The target is a type II toxin-antitoxin system toxin of the PemK/MazF family, from Lactobacillaceae. Its binding site combines strands and loops, with a hydrophobic patch beside a cluster of positively charged side chains.

Target sequence: MAKKLYWAYVSFVDQPGGKERPVLYVREDQDSYFVYRLTTKFANKSPQIQKNYFEIIDWQAAGLPQKSCIDRGRINKLPRATTKLRHIGELTTHDIKRLAAFKS

Starting sequence of the 80-residue minibinder: NKLTKKELMEKMAKLWVKNDDQDDELNEYYRRYKAAEGGGDAERARREFKRAMRKFDRFQKEFKREMDEYRRAYEELRRQ

The predicted pose of the binder on its target:
């Protein structure tokens, strides 16, 4: 099953506003997209936070311009009415297998 | 004048890292606003946070424009 990456606006959790960032599409319903956020700020996080970060090995083949991680610690709910998903690429089979094994 | 695939990826990488770094300043202004809430400086702190948000939103619009431009140019070259 393809694991698709998109640029999308993602609201901040604990404050007003949000920003554009890459996301991994998980699923959708009538009103929402459900996604994981990607980040380049993984090296400076505590070990407890880093345990939720899945490192993408084949990020270039996936279409990403920078080494990055998927933050598996929180699924983000994005409103379909105001969110435009702009396609980046797909995870490689290698990373899909790694992702399937990442979280028990 | 045309950028190579490598140069486009380098520009997108730098832009993404810069975008990821923008949160820290905005978060600091929000923290100051929340700390001042209910006190004599609350209105000033709120104005400062709103100003920081406007600057951040302007950056987000420019980021989206530039990133989409680089991404499209990269895809065009990749298909050649």
């Amino acid at each position: 099953m393809a694991k698709k990456l998109y640029w999308a606006y993602v609201s901040f959790v604990d404050q007003p506003g949000g920003k554009e960032r890459p996301v991994l599409y998980v699923r959708e319903d009538q009103d929402s997209y459900f996604v994981y956020r990607l980040t380049t700020k993984f090296a400076n996080k505590s070990p407890q936070i880093q345990k939720n970060y899945f490192e993408i090995i084949d990020w270039q083949a996936a279409g990403l311009p920078q080494k990055s991680c998927i933050d598996r610690g929180r699924i983000n709910k994005l409103p379909r009415a105001t969110t435009k998903l702009r396609h980046i690429g797909e995870l490689t089979t290698h990373d899909i297998k790694r992702l399937a094994a990442f979280k028990s | 004048n045309k950028l190579t695939k490598k140069e486009l990826m380098e520009k997108m990488a730098k832009l993404w890292v810069k975008n990821d770094d923008q949160d820290d300043e905005l978060n600091e202004y929000y923290r100051r606003y929340k700390a001042a809430e209910g006190g004599g400086d609350a209105e000033r702190a709120r104005r400062e946070f709103k100003r920081a948000m406007r600057k951040f939103d302007r950056f987000q619009k420019e980021f989206k424009r530039e990133m989409d431009e680089y991404r499209r140019a990269y895809e065009e070259l990749r298909r050649q």

The target's hydrophobic patch includes Trp7, Pro22, Leu38 and Pro65, and its basic cluster includes Lys19, Arg21 and Lys41. A loop bearing Phe12, Gln15 and Pro16 extends the site. The binder covered this surface with two helices, and each round made replacements in the working design, the best one up to that point. All structures and binding effects described here were computed, and only experiments could confirm them.

## Round 1: binder positions 12, 16 and 21

Met12Ile, Trp16Val and Asp21Gln altered the first helix. Met12 had rested against target Pro65, Trp16 had spanned the hydrophobic patch, and Asp21 had grazed target Lys41. The variant was predicted to lose affinity and was set aside. It could not be placed reliably on the target. Valine probably could not fill the space left by the indole, although that replacement was not tested alone.

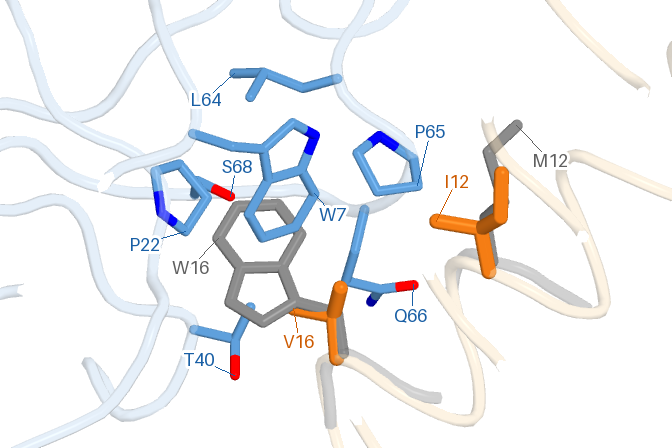
Trp16Val and Met12Ile near target Trp7, Pro22 and Pro65, with old side chains in gray, new ones in orange and target residues in blue. Only one of the repeated predictions is pictured each time, with dashes for its possible hydrogen bonds; the description keeps to bonds found in a majority of the models.

## Round 2: binder position 67

Met67Glu replaced a second-helix methionine that lay against target Trp7. According to the structural model, it decreased binding, so methionine stayed. The glutamate still touched Trp7 and hydrogen-bonded to it, but binder Trp16, Val17 and Asp20 lost contacts. The new bond may not have repaid the cost of partly burying a charge.

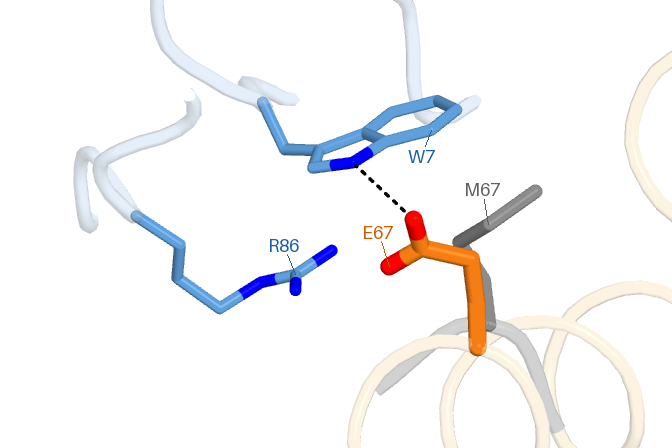
Met67Glu with target Trp7 and Arg86.

## Round 3: binder positions 13, 56 and 60

Ala13Thr in the first helix accompanied Phe56Met and Gln60Thr in the second. Ala13 had touched target Pro65, Phe56 had covered target Phe12 and Lys19, and Gln60 had met that lysine and hydrogen-bonded to the target's Glu20 backbone. With these built in, the binder was expected to be a far looser partner, and none was kept. No dependable bound structure emerged, leaving the cause unresolved.

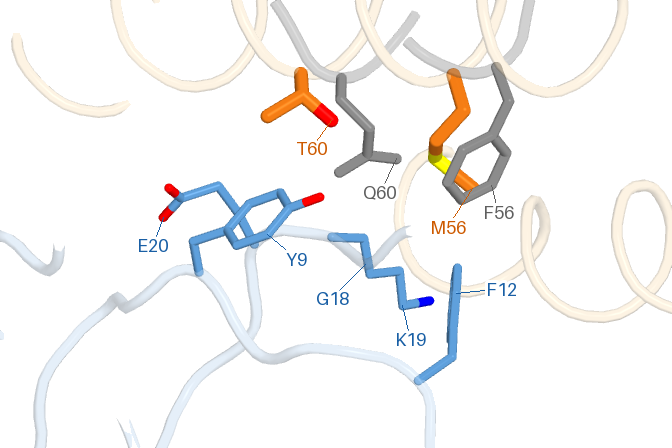
Phe56Met and Gln60Thr with target Phe12, Lys19 and Glu20.

## Round 4: binder positions 20, 24 and 68

Asp20Phe, Asp24Ala and Asp68Leu replaced salt-bridge partners of target Lys19, Lys41 and Arg86, respectively. Asp20 had also hydrogen-bonded to target Thr40. By the model's reckoning, the variant bound far more weakly than the working design, and it was dropped. Its placement was uncertain, but hydrophobic side chains presumably left the target's positive charges poorly matched.

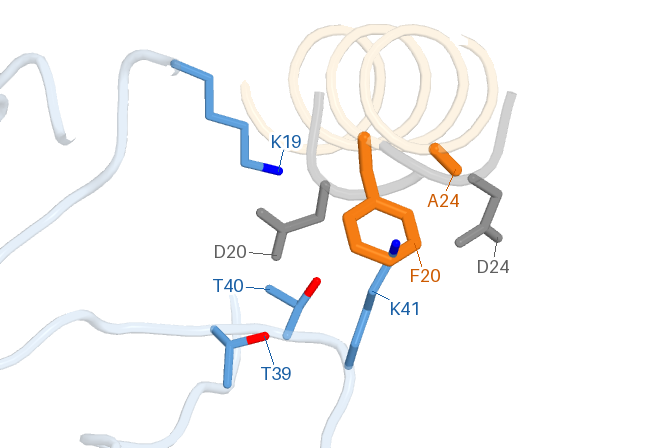
Asp20Phe and Asp24Ala, laid onto the earlier design's pose, with target Lys19, Thr40 and Lys41.

## Round 5: binder position 30

Tyr30Phe removed the hydroxyl from a first-helix ring lying against target Gln15 and Pro16. The variant roughly kept its predicted affinity and was not adopted. Phenylalanine still contacted Gln15, though not Pro16, suggesting that the hydroxyl contributed little.

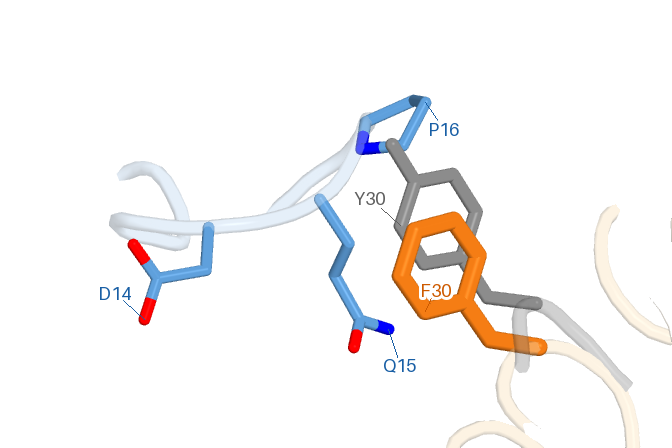
Tyr30Phe with target Asp14, Gln15 and Pro16.

## Round 6: binder position 13

Ala13Gly removed a methyl group that touched target Pro65. In the structural model it greatly increased binding, and it entered the working design. Glycine only skimmed target Pro65 and Gln66, while binder Trp16 gained contact with target Thr39, and binder Val17 with target Thr40. Glycine usually costs helix stability, but here it may have let the first helix settle closer to the target.

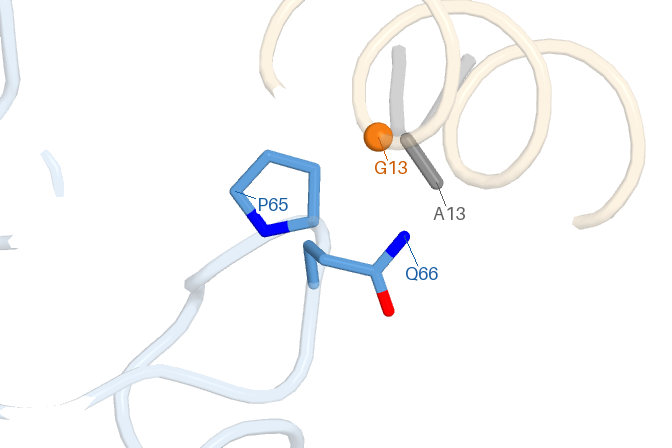
Ala13Gly with target Pro65 and Gln66.

## Round 7: binder positions 17, 24 and 71

Val17Met, Asp24Leu and Arg71Glu came together. Val17 had touched target Thr40 and Gln66, Asp24 had paired with target Lys41, and Arg71 had sat near the like charge of target Arg86. The target was predicted to find this an essentially unchanged partner, so the working design stood. Methionine kept valine's contacts, leucine left the interface, and glutamate bonded to target Trp7 and Arg86. Gained and lost salt bridges may have cancelled out.

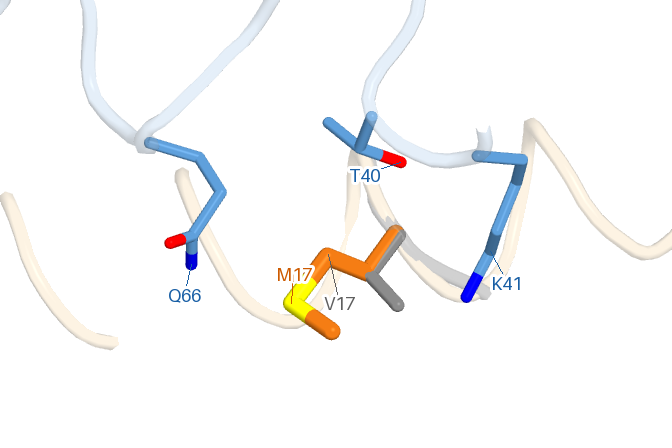
Val17Met with target Thr40, Lys41 and Gln66.

## Round 8: binder position 60

Gln60Tyr replaced a glutamine that by now touched only target Lys19. The model rated the variant about as good a binder as the working design, which was retained. Tyrosine kept that contact and hydrogen-bonded to the target's Glu20 backbone. Binder Asn19 lost its own bond to that backbone, possibly offsetting the gain.

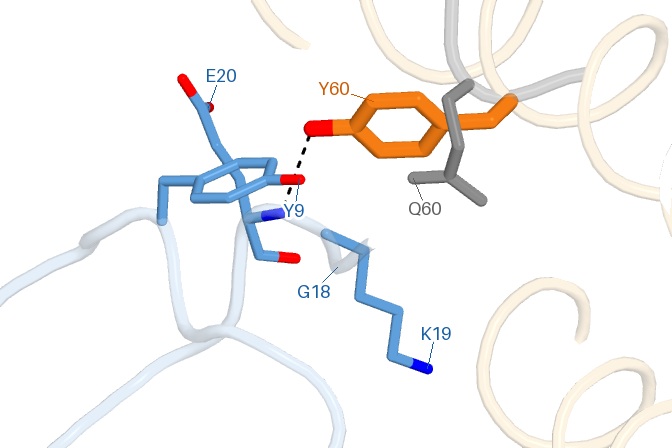
Gln60Tyr with target Tyr9, Lys19 and Glu20.

## Round 9: binder positions 19, 53 and 67

This round combined Asn19Trp, Met53Leu and Met67Val. Asn19 had hydrogen-bonded with target Lys19 and Glu20, Met53 had brushed target Pro16 and Gly17, and Met67 had leaned on target Trp7. The variant lost computed affinity and was discarded. Tryptophan preserved the hydrogen bonds, but neither leucine nor valine held a steady contact. Valine may have been too short to reach Trp7, though its effect was not isolated.

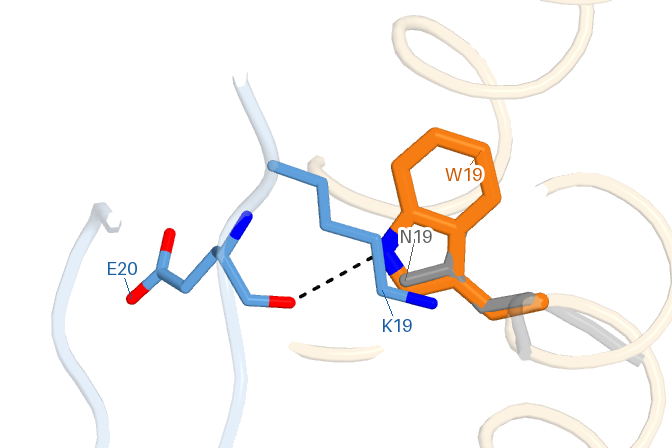
Asn19Trp with target Lys19 and Glu20.

## Round 10: binder position 30

Tyr30Thr put a small polar side chain where the ring met target Gln15 and Pro16. According to the model, binding was largely unaffected, and tyrosine stayed. Threonine hydrogen-bonded to Gln15, so this loop apparently accepted either a polar contact or a ring.

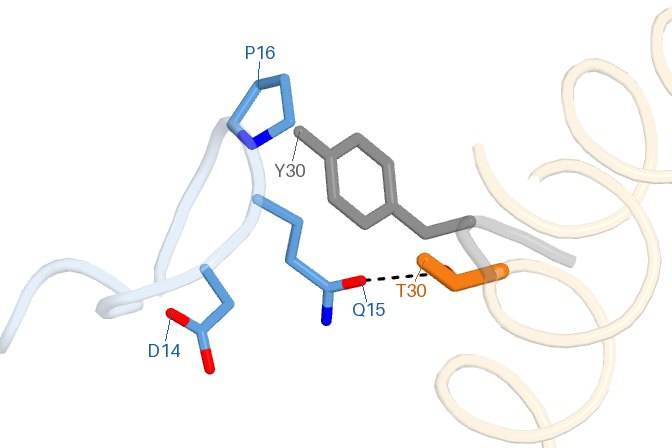
Tyr30Thr with target Asp14, Gln15 and Pro16.

## Round 11: binder positions 39, 49 and 60

Gly39Thr in the binder's loop joined Phe49Tyr and Gln60Tyr in its second helix. Gly39 had made no lasting contact, Phe49 had rested on target Pro16, and Gln60 on target Lys19. Together they were predicted to make a tighter partner, and all were carried forward. Tyr49 hydrogen-bonded to target Gln15 and Tyr60 to the target's Glu20 backbone, while the threonine stayed off the interface. Since Gln60Tyr alone had been neutral, the gain probably involved the other replacements or their combination with it.

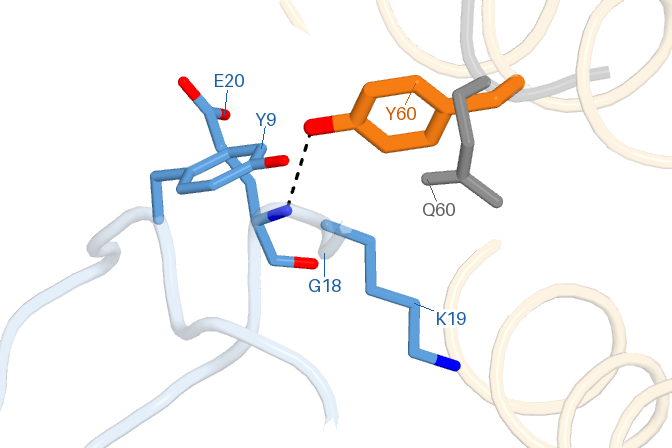
Gln60Tyr with target Gly18, Lys19 and Glu20.

## Round 12: binder position 60

Tyr60Leu replaced the tyrosine that lay along target Lys19 and bonded to the Glu20 backbone. By the model's estimate, the variant was a weaker binder, so tyrosine remained. Leucine touched Lys19 without the hydrogen bond, and binder Leu26 and Phe56 lost contacts. Glutamine had matched tyrosine without that bond, so a longer, polar-tipped side chain may have mattered more than the bond itself.

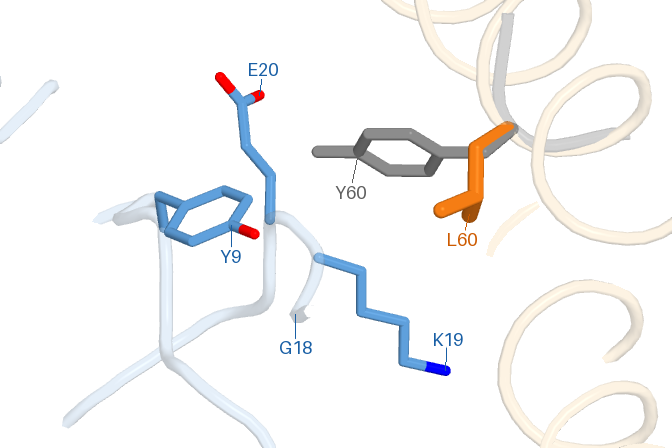
Tyr60Leu with target Tyr9, Lys19 and Glu20.

## Round 13: binder position 20

Asp20Gln replaced an aspartate that bridged target Lys19 and Arg21, hydrogen-bonded to Thr40 and touched Lys41. The variant lost a great deal of predicted affinity and was rejected. Glutamine hydrogen-bonded to target Thr39 and Thr40, but the salt bridges vanished, as did bonds from binder Asn19. The basic cluster seemed to need a compact negative charge here.

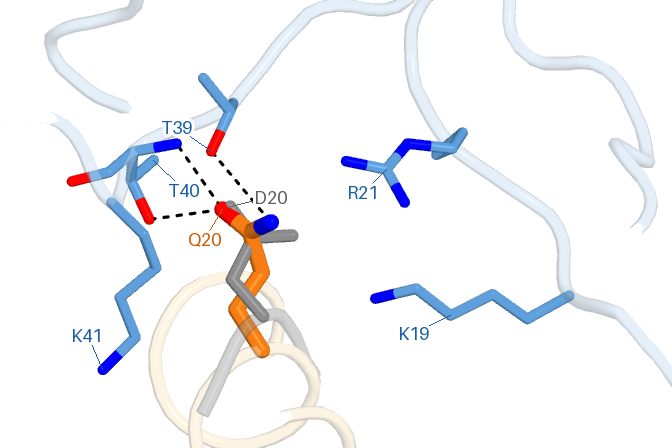
Asp20Gln with target Lys19, Arg21 and Thr40.

## Round 14: binder positions 21, 68 and 71

Asp21Trp, Asp68Glu and Arg71Phe were made together. Asp21 had paired with target Lys41, and Asp68 had sat near target Glu20. Arg71 had bridged to that glutamate and touched target Trp7 and Arg86. Modelled binding decreased sharply, and none was kept. Tryptophan hardly reached target Lys41 and Asn44, glutamate paired with Arg86, and phenylalanine retained arginine's packing. The lost salt bridges may have outweighed the new one, but no single replacement could be blamed.

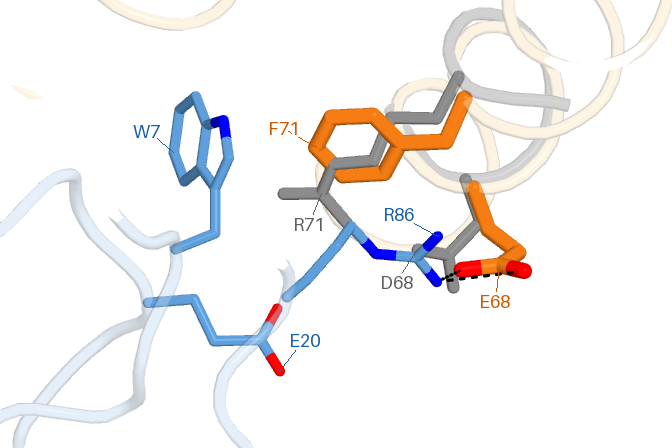
Arg71Phe and Asp68Glu with target Trp7, Glu20 and Arg86.

## Round 15: binder position 12

Met12Trp enlarged a side chain resting on target Pro65. The target was expected to find this a much looser partner, so methionine stayed. The indole reached target Trp7, Pro65 and Ile88, while binder Trp16 lost contact with Trp7. The added bulk probably competed with Trp16 for the patch.

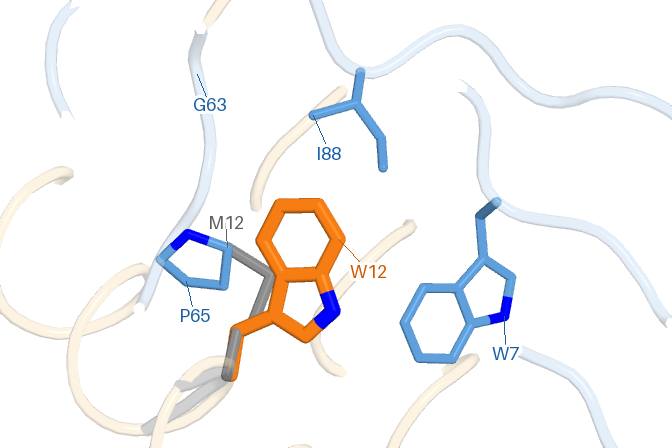
Met12Trp with target Trp7, Pro65 and Ile88.

## Round 16: binder position 19

Asn19Ser shortened a first-helix residue that lay against target Lys19 and hydrogen-bonded to it and to the Glu20 backbone. The model judged the variant a stronger binder, and it became the working design. Serine kept only the bonds to Lys19, while binder Asp23 regained packing against that lysine and binder Asp24 bonded to target Asn44. The smaller side chain may have given its neighbours room to settle.

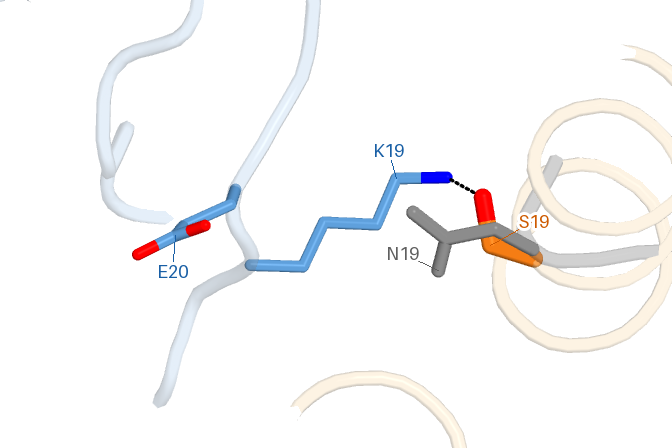
Asn19Ser with target Lys19 and Glu20.

## Round 17: binder position 21

Asp21Tyr replaced a salt-bridge partner of target Lys41. The variant kept about the same computed affinity and was not adopted. Tyrosine only grazed the lysine, suggesting that this salt bridge was dispensable.

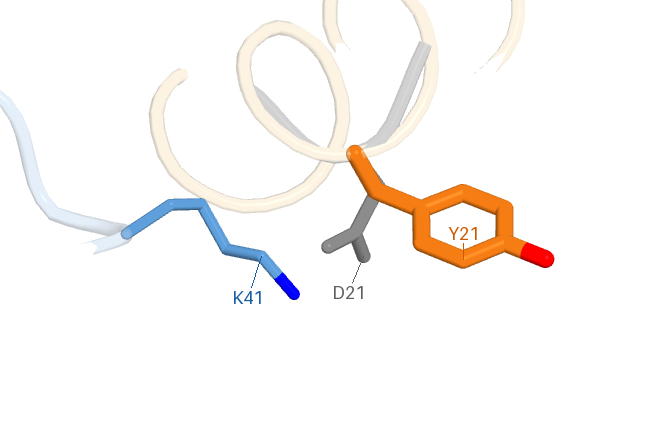
Asp21Tyr with target Lys41.

## The best design and the target's preferences

The best design came from round 16 and carried Ala13Gly, Asn19Ser, Gly39Thr, Phe49Tyr and Gln60Tyr. It was predicted to bind far better than the start, with a confidently modelled interface.

Final sequence: NKLTKKELMEKMGKLWVKSDDQDDELNEYYRRYKAAEGTGDAERARREYKRAMRKFDRFYKEFKREMDEYRRAYEELRRQ

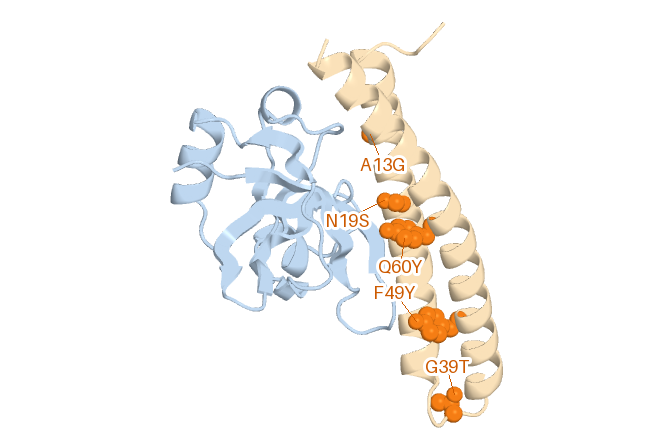
The final complex, with the target in pale blue, the binder in pale orange and side chains that differ from the start as orange spheres.

The predictions favored a binder built around Trp16 on the target's hydrophobic patch and Asp20 against target Lys19, Arg21 and Thr40, with binder Asp23 adding salt bridges. Nearby binder positions did best with modest bulk: glycine at 13, serine at 19 and methionine rather than tryptophan at 12.

On the second helix, the favored design set Phe56 against target Phe12 and Lys19, Tyr60 along Lys19, and Met67 against target Trp7. Binder Tyr49 bonded to target Gln15, though its benefit was never isolated. Binder positions 21 and 30 tolerated quite different side chains.

The predictions argued against neutralizing binder Asp20, placing leucine at 60 or putting glutamate at 67 and, less directly, against shrinking Trp16. Added contacts were not enough when they came with disturbance around binder Trp16 or Asp20.